Substitutions in a nanobody modelled against a bacterial coiled-coil protein

The target was a coiled coil domain-containing protein from a Gammaproteobacteria bacterium, and the sequence used may represent one domain of it.

Target sequence: MSDDKTTLEELIEALSRERDELRVQLQLAKQEMRDKWEPLEDKWGSVESRMRSLGDVTSDAGKEVLAASKVLLDEIGDAYKDIWKEIRRS

Starting binder, a nanobody of 126 residues: EVQLVESGGGLVQPGGSLRLSCAASGRTFSLISMAWFRQAPGQEREFVAGINSDGSSTLYADSVRGRFTNSRDNSKNTLYLQMNSLRAEDTAVYYCAALDVIFIILLRKEDKIDYWGQGTLVTVSS

Backbone model:
């Protein structure tokens, strides 16, 4: 695996820790927050699927998969921030 | 409401080392994630390193991985960047940055940062 895949794996690990931390906070949150959570688990499935099918990370196709995966991670991160701040407000 | 003050910048030869500090005030430091960015002349500001609120997770730009170490001391409300094996391309103004969440992933996005320091200049030159 190239440096690009290694970097993506670091982002996945970091975001997975954020997921675990936020899941603990969700135990006490309103059902509305848990409903916002469920679609994000689908996005994790998409990231996992892309990683399983990832071939040569230096190819044009491999670079496109890496870029799309980083976009998904950013989207999840944005949503986690929004959920966190909403939990902190209540 | 968070104020960030960087220090430790200076002139250093290639291959040398430098340690930057960022003192934070205004909010509970242990609930804030932090990062270093840098901006070289004529370039956009770029992410260097990030660390989550309790220091258990770090991220690095590919260009500095293995040479720079990001750390924090929450008892002193201080963020550190240990820079080793410095190169000419590391010459930049280094900025301390903070995001008002405990999470690390968005620290890489300049437009998501809540608070900025004023910067400290690092010059790597023979």
């Amino acid at each position: 695996m190239s440096d690009d895949k290694t970097t993506l794996e670091e982002l996945i690990e970091a975001l997975s820790r954020e997921r675990d931390e936020l899941r603990v906070q969700l135990q006490l949150a309103k059902q509305e927050m848990r409903d916002k959570w469920e679609p994000l688990e689908d996005k994790w499935g998409s990231v996992e699927s892309r990683m399983r099918s990832l071939g040569d990370v230096t190819s044009d196709a491999g670079k496109e998969v890496l870029a799309a995966s980083k976009v998904l991670l950013d989207e999840i991160g944005d949503a986690y921030k929004d959920i966190w701040k909403e939990i902190r407000r209540s | 409401e968070v104020q960030l003050v960087e220090s430790g910048g200076g002139l250093v030869q290639p291959g040398g080392s430098l340690r930057l500090s960022c003192a934070a005030s205004g909010r509970t430091f242990s609930l804030i994630s932090m990062a270093w960015f840098r901006q070289a002349p004529g370039q956009e500001r770029e992410f260097v390193a990030g660390i989550n609120s309790d220091g258990s997770s770090t991220l690095y730009a590919d260009s500095v991985r293995g040479r720079f170490t990001n750390s924090r001391d929450n008892s002193k409300n201080t963020l550190y960047l240990q820079m080793n094996s410095l190169r000419a391309e590391d010459t930049a103004v280094y900025y301390c940055a903070a995001l008002d969440v405990i999470f690390i992933i968005l620290l890489r996005k300049e437009d998501k940062i809540d608070y900025w320091g004023q910067g400290t200049l690092v010059t790597v030159s023979s």

The site spanned two helical stretches of the target, Thr7 to Gln25 and Leu73 to Lys85, where leucines and aromatic residues lay among charged side chains. The binder approached mainly through its CDR3 loop, with further contacts from CDR2 and the framework. Residues are numbered sequentially along each chain, without an antibody numbering scheme.

All structures and binding changes came from computation, and none was measured in the laboratory. Each trial was made from, and compared with, the best design up to that point, termed the baseline.

Trial 1. Phenylalanine was introduced in place of Ile105 in CDR3. The isoleucine had packed against target Leu11, Leu15 and Glu18, with a backbone hydrogen bond to Glu18. Following the substitution, predicted binding was enhanced, and the variant became the baseline. Phe105 kept the leucine contacts and the hydrogen bond and reached target Leu73, Asp74 and Gly77, while binder Ile102 lost contact with target Glu21. The larger ring probably filled the hydrophobic surface between the helical stretches more completely.

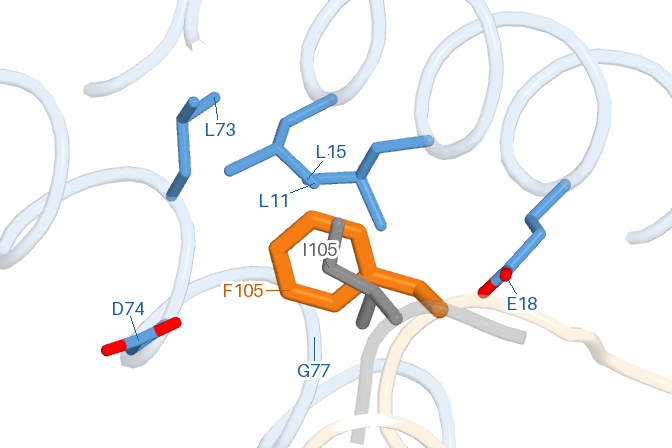
Phenylalanine (orange) in place of Ile105 (gray), with target residues in blue, including Leu11, Leu15, Glu18 and Leu73. The close-ups each come from a single predicted structure, whose polar contacts are dashed; the text follows the consensus of the predictions, so the two can differ.

Trial 2. Histidine was tested in place of Phe105, whose ring lay against target Leu11, Leu15 and Leu73. The modelled interaction with the target suffered severely. No reliable bound structure emerged. Histidine retains a flat ring but is smaller and more polar, which may have suited the leucine surface poorly.

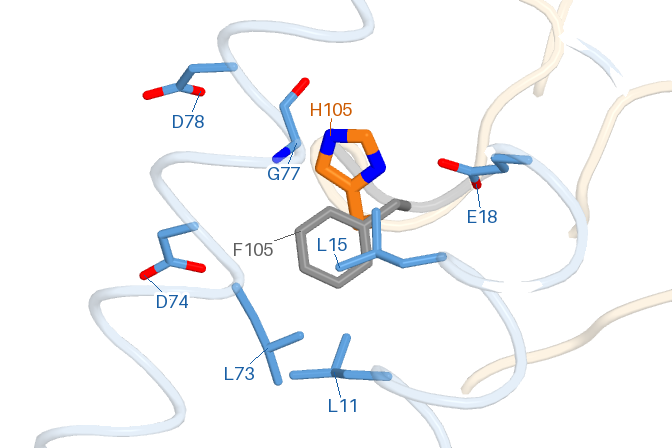
Histidine in place of Phe105, with target Leu11, Leu15, Glu18 and Leu73.

Trial 3. Arginine was put in place of Leu106, a CDR3 residue resting on target Gly77 and Lys81. The substitution appeared highly detrimental to predicted binding, and the binder could not be placed with confidence. Glycine leaves a shallow surface on a helix that a nonpolar side chain can cover. Arginine may have fitted it badly while bringing positive charge close to Lys81.

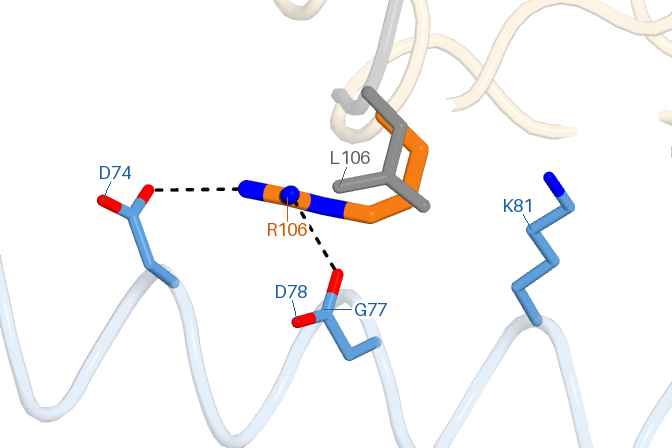
Arginine in place of Leu106, with target Asp74, Gly77, Asp78 and Lys81.

Trial 4. Phenylalanine was tried in place of the same Leu106, which covered target Gly77 and Lys81. The likely effect, as computed, was weaker binding. Phe106 packed against Gly77 and Asp78 but no longer against Lys81, and binder Leu31 gained contact with target Arg88. Hydrophobicity alone seemed insufficient here, perhaps because the rigid ring followed the helix surface less closely than leucine.

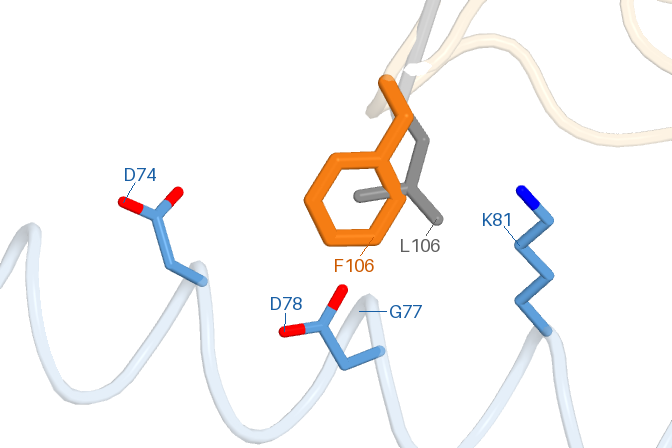
Phenylalanine in place of Leu106, with target Gly77, Asp78 and Lys81.

Trial 5. Isoleucine in place of Val101 was combined with lysine in place of Arg108, both in CDR3. The valine had packed against target Lys81, Trp84 and Lys85, while the arginine lay on target Leu11 and formed a salt bridge with Asp74. Predicted binding strength seemed far lower than for the baseline, with no dependable model of the complex. Both substitutions were chemically conservative, and the loss could not be assigned to either.

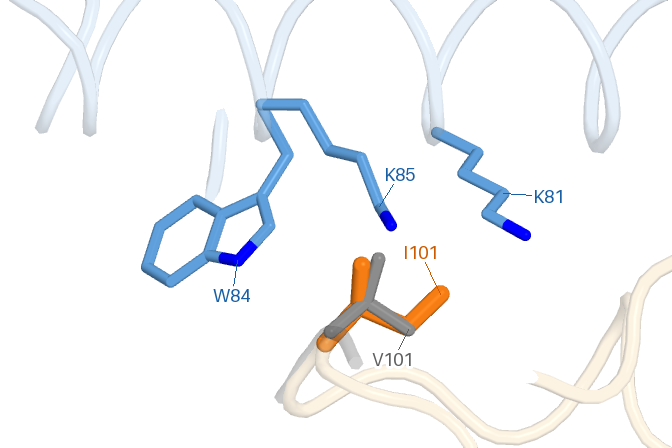
Isoleucine in place of Val101, with target Lys81, Trp84 and Lys85.

Trial 6. Glutamate alone was introduced in place of Arg108, the partner of target Asp74 and Leu11. Following this substitution, predicted binding was sharply reduced, and the position of the binder became uncertain. Reversing the charge probably turned attraction to Asp74 into repulsion, and the shorter side chain may also have covered less of Leu11.

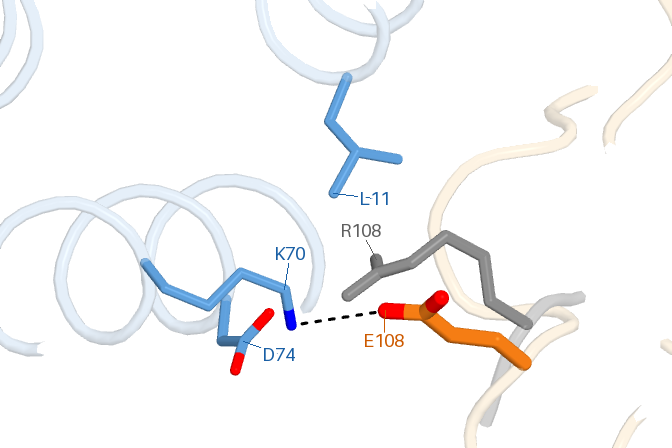
Glutamate in place of Arg108, with target Leu11, Lys70 and Asp74.

Trial 7. Glycine in place of Val101 was paired with asparagine in place of Arg108. The original residues had contacted the target around Trp84 and Asp74, respectively. The computed interaction suffered greatly, and no credible complex was obtained. Glycine offers no side chain for packing and asparagine no charge for a salt bridge, so either or both could have been responsible.

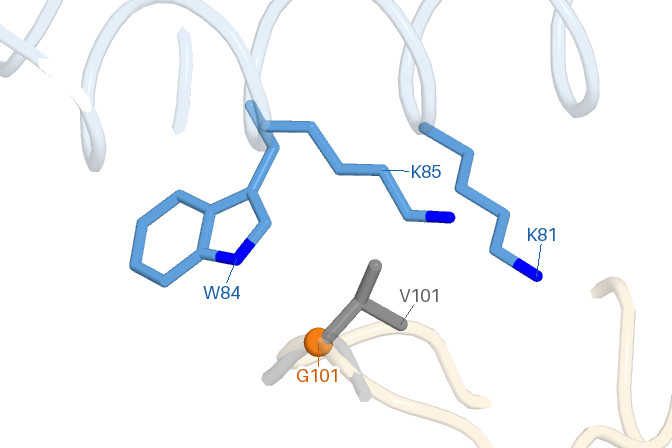
Glycine in place of Val101, with target Lys81, Trp84 and Lys85.

Trial 8. Phenylalanine in place of Leu59 in CDR2 accompanied leucine in place of Asp114 in CDR3. Leu59 had only grazed target Leu11, whereas Asp114 formed a salt bridge with target Lys85. The pair appeared strongly detrimental to modelled binding and gave no trustworthy placement. Removal of the salt bridge and crowding by the new ring were both plausible causes, which this trial could not separate.

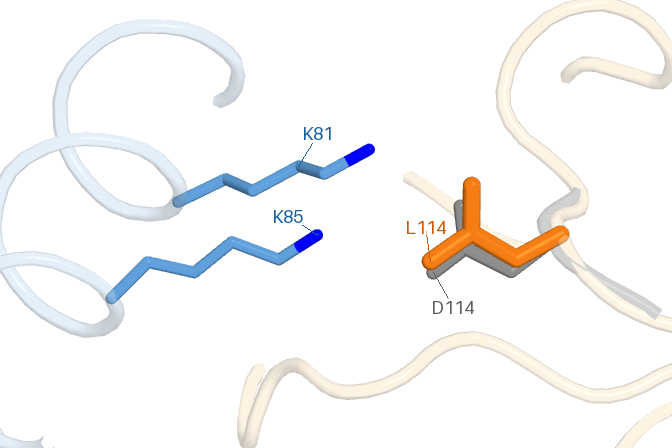
Leucine in place of Asp114, with the variant laid onto the earlier design's pose beside target Lys81 and Lys85.

Trial 9. Phenylalanine was introduced in place of both Asp100 and Arg108 in CDR3. These had formed salt bridges with target Arg88 and Asp74, respectively, and Arg108 also touched target Leu11. The predicted effect was much weaker binding, without a well-defined bound structure. Added hydrophobic surface apparently could not replace the charge pairing, although the share of each position was unknown.

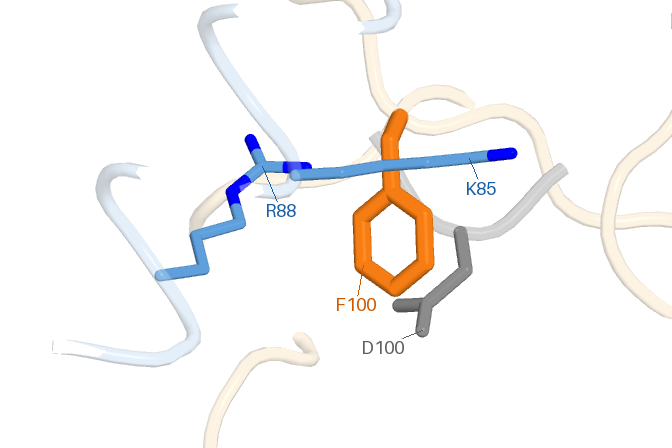
Phenylalanine in place of Asp100, with target Lys85 and Arg88.

Trial 10. Tyrosine was tested in place of Leu31, a CDR1 residue in marginal contact with target Arg88. Predicted binding strength seemed level with the baseline, which was retained. Tyr31 also only brushed Arg88, suggesting that the position was too peripheral for a larger ring to matter.

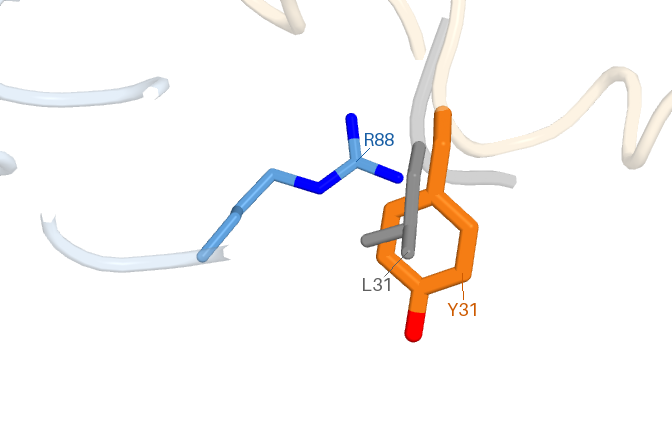
Tyrosine in place of Leu31, with target Arg88.

Trial 11. Threonine was put in place of Ser57 in CDR2, which had been hydrogen bonded to target Arg17. Following the substitution, computed binding was essentially unaltered, and serine was kept. Thr57 made only slight contact with Arg17, so the hydrogen bond probably contributed little, as is common where water competes for polar groups.

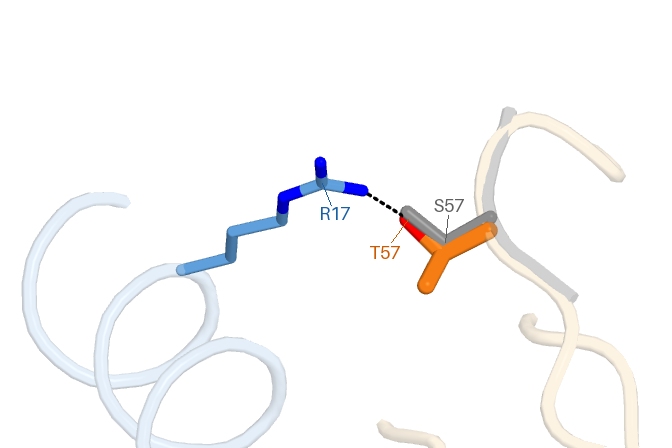
Threonine in place of Ser57, with target Arg17.

Trial 12. Valine was tried in place of Phe105, which extended from target Leu11 and Leu15 to Leu73, Asp74 and Gly77. The predicted interaction suffered. Val105 kept the backbone hydrogen bond to target Glu18 and packed against Ala14, Leu15 and Glu18, but lost Leu11 and the second helical stretch. Binder Leu59 settled against target Leu11, and binder Asp62 moved away from the like charge of target Glu10. Neither shift appeared to make up for the shorter reach of valine.

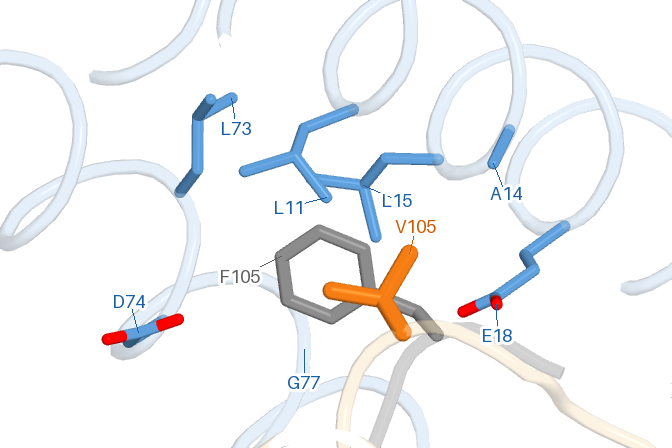
Valine in place of Phe105, with target Leu11, Ala14, Leu15, Glu18 and Leu73.

Trial 13. Tryptophan was introduced in place of Asp100, the salt-bridge partner of target Arg88. The substitution appeared very detrimental to predicted binding, and no convincing complex was modelled. The loss of negative charge beside a basic part of the target could explain this, as could the bulk of the indole ring.

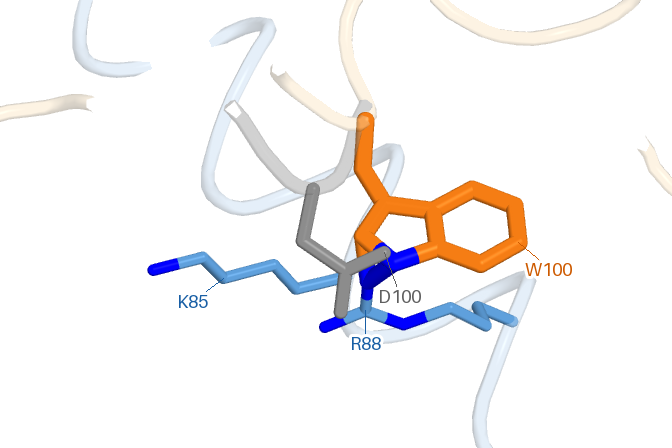
Tryptophan in place of Asp100, with target Lys85 and Arg88.

Trial 14. Valine was tested in place of Asp100, again replacing the residue paired with target Arg88. The expected effect was far weaker binding, and the binder had no reliable placement. Because small and large nonpolar residues fared alike, bulk alone was an unlikely explanation. The carboxylate probably mattered, through its salt bridge or by supporting the shape of the loop.

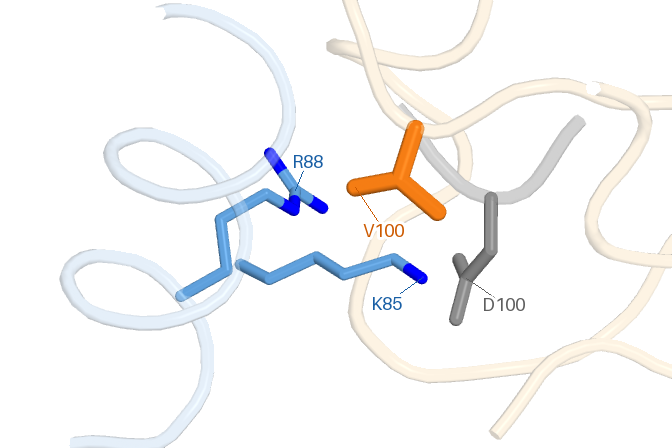
Valine in place of Asp100, with target Lys85 and Arg88.

Trial 15. Tyrosine was put in place of Val101, which had packed against target Lys81, Trp84 and Lys85. Predicted binding strength seemed higher than for the baseline, and the substitution was carried forward alongside Phe105. Tyr101 retained the packing on Lys81 and Trp84 and added a hydrogen bond to the Lys81 backbone. Its contact with Lys85 was lost, as was that of binder Phe103 with target Trp84. Tyrosine probably suited the position by combining a broad packing surface with a hydroxyl able to hydrogen bond.

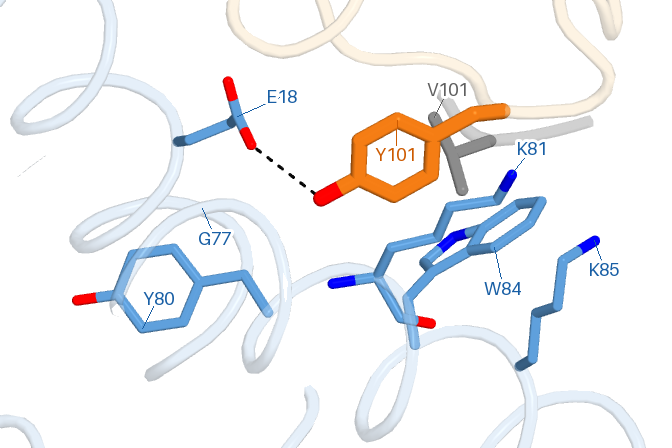
Tyrosine in place of Val101, with target Tyr80, Lys81, Trp84 and Lys85.

Trial 16. Leucine in place of Ile104 was combined with serine in place of Asp111, both in CDR3. In the baseline, Ile104 only lightly touched target Ala14 and Glu18, and Asp111 had no persistent target contact. Following these substitutions, modelled binding was enhanced, and the variant became the baseline. Leu104 formed a backbone hydrogen bond to Glu18, as Ile104 had in the starting design. Ser111 remained off the interface, and binder Phe105 lost contact with target Asp74. Moving the side-chain branch away from the backbone may have let the loop settle, or removing a negative charge may have helped near an acidic surface. Neither substitution was tested alone.

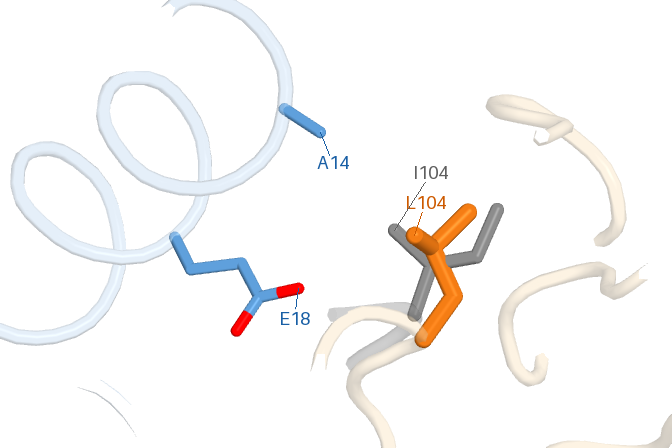
Leucine in place of Ile104, with target Ala14 and Glu18.

Trial 17. Isoleucine in place of Phe105 was paired with tyrosine in place of Leu106. Phe105 had packed against target Leu11, Leu15 and Leu73, and Leu106 against target Gly77, Asp78 and Lys81. The predicted interaction suffered heavily, leaving no dependable bound structure. Isoleucine at 105 and an aromatic ring at 106 had each been less favorable earlier, so both may have contributed.

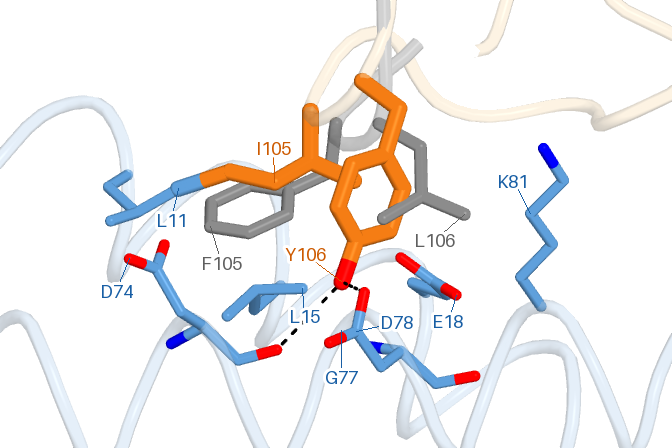
Tyrosine in place of Leu106 and isoleucine in place of Phe105, with target Leu11, Leu15, Gly77 and Lys81.

Trial 18. Isoleucine in place of Tyr101 accompanied lysine in place of Phe105. The tyrosine had engaged target Lys81 and Trp84, and the phenylalanine target Leu11, Leu15 and Leu73. The combination appeared severely detrimental to computed binding, and the complex could not be modelled with confidence. It removed the tyrosine hydroxyl and introduced a charge at the position facing the leucines, either of which could have been costly.

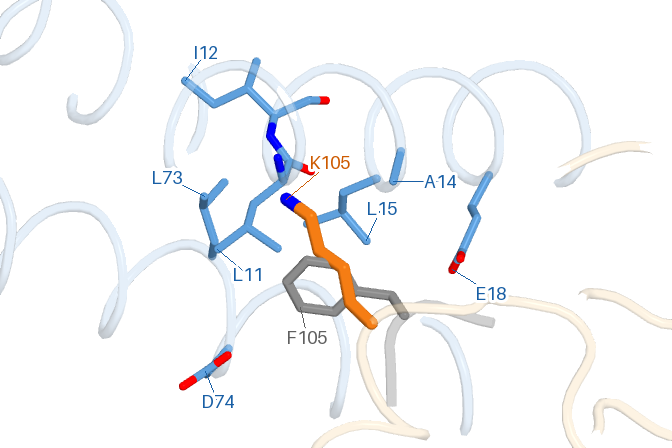
Lysine in place of Phe105, with the variant laid onto the earlier design's pose beside target Leu11, Leu15, Glu18 and Leu73.

Trial 19. Valine in place of Phe105 was revisited in the baseline carrying Tyr101, Leu104 and Ser111, where the ring contacted target Leu11, Leu15 and Leu73. The likely effect was weaker predicted binding. Val105 packed against target Leu11, Ala14, Leu15 and Glu18 and kept its backbone hydrogen bond, but did not reach Leu73. As in trial 12, this suggested that spanning both helical stretches mattered.

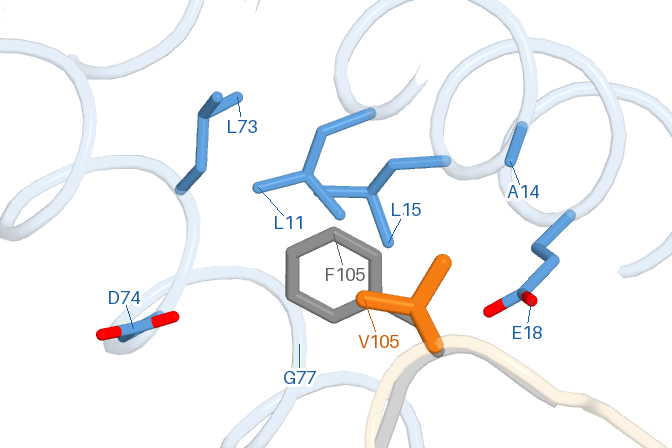
Valine in place of Phe105, with target Leu11, Ala14, Leu15, Glu18 and Leu73.

The best design overall was that of trial 16, with tyrosine in place of Val101, leucine in place of Ile104, phenylalanine in place of Ile105 and serine in place of Asp111. Its interface was modelled with confidence, and its predicted binding was far better than that of the starting design.

Final sequence: EVQLVESGGGLVQPGGSLRLSCAASGRTFSLISMAWFRQAPGQEREFVAGINSDGSSTLYADSVRGRFTNSRDNSKNTLYLQMNSLRAEDTAVYYCAALDYIFLFLLRKESKIDYWGQGTLVTVSS

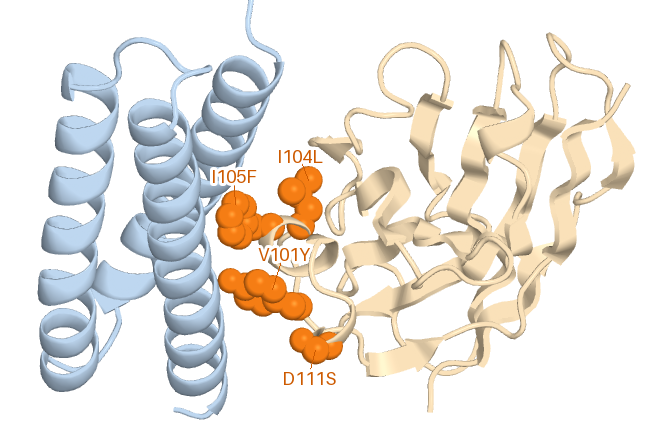
The whole final complex, with the target in pale blue, the binder in pale orange and the side chains that differ from the start as orange spheres.

Against this target, the predictions favored a CDR3 loop bridging both helical stretches. Binder position 105 was best served by a large nonpolar ring spanning target Leu11, Leu15 and Leu73, position 106 by leucine over target Gly77 and Lys81, and position 101 by tyrosine against target Lys81 and Trp84. The backbone at 104 and 105 hydrogen bonded to target Glu18, with leucine at 104 favored only as tested together with serine at 111. Binder Ile102 and Phe103 added packing but were not varied.

Around this core, the predictions favored complementary charges. These included binder Arg108 opposite target Asp74 and binder Asp100, although the latter's salt bridge to target Arg88 was not among the final modelled contacts. Binder Lys112 and Arg65 paired with target Asp78 and Glu10, respectively, but went untested. Binder positions 31 and 57 tolerated the substitutions tried. The changes to avoid, according to the predictions, were a small or polar residue at 105, arginine or an aromatic ring at 106, charge reversal at 108 and a nonpolar residue at 100.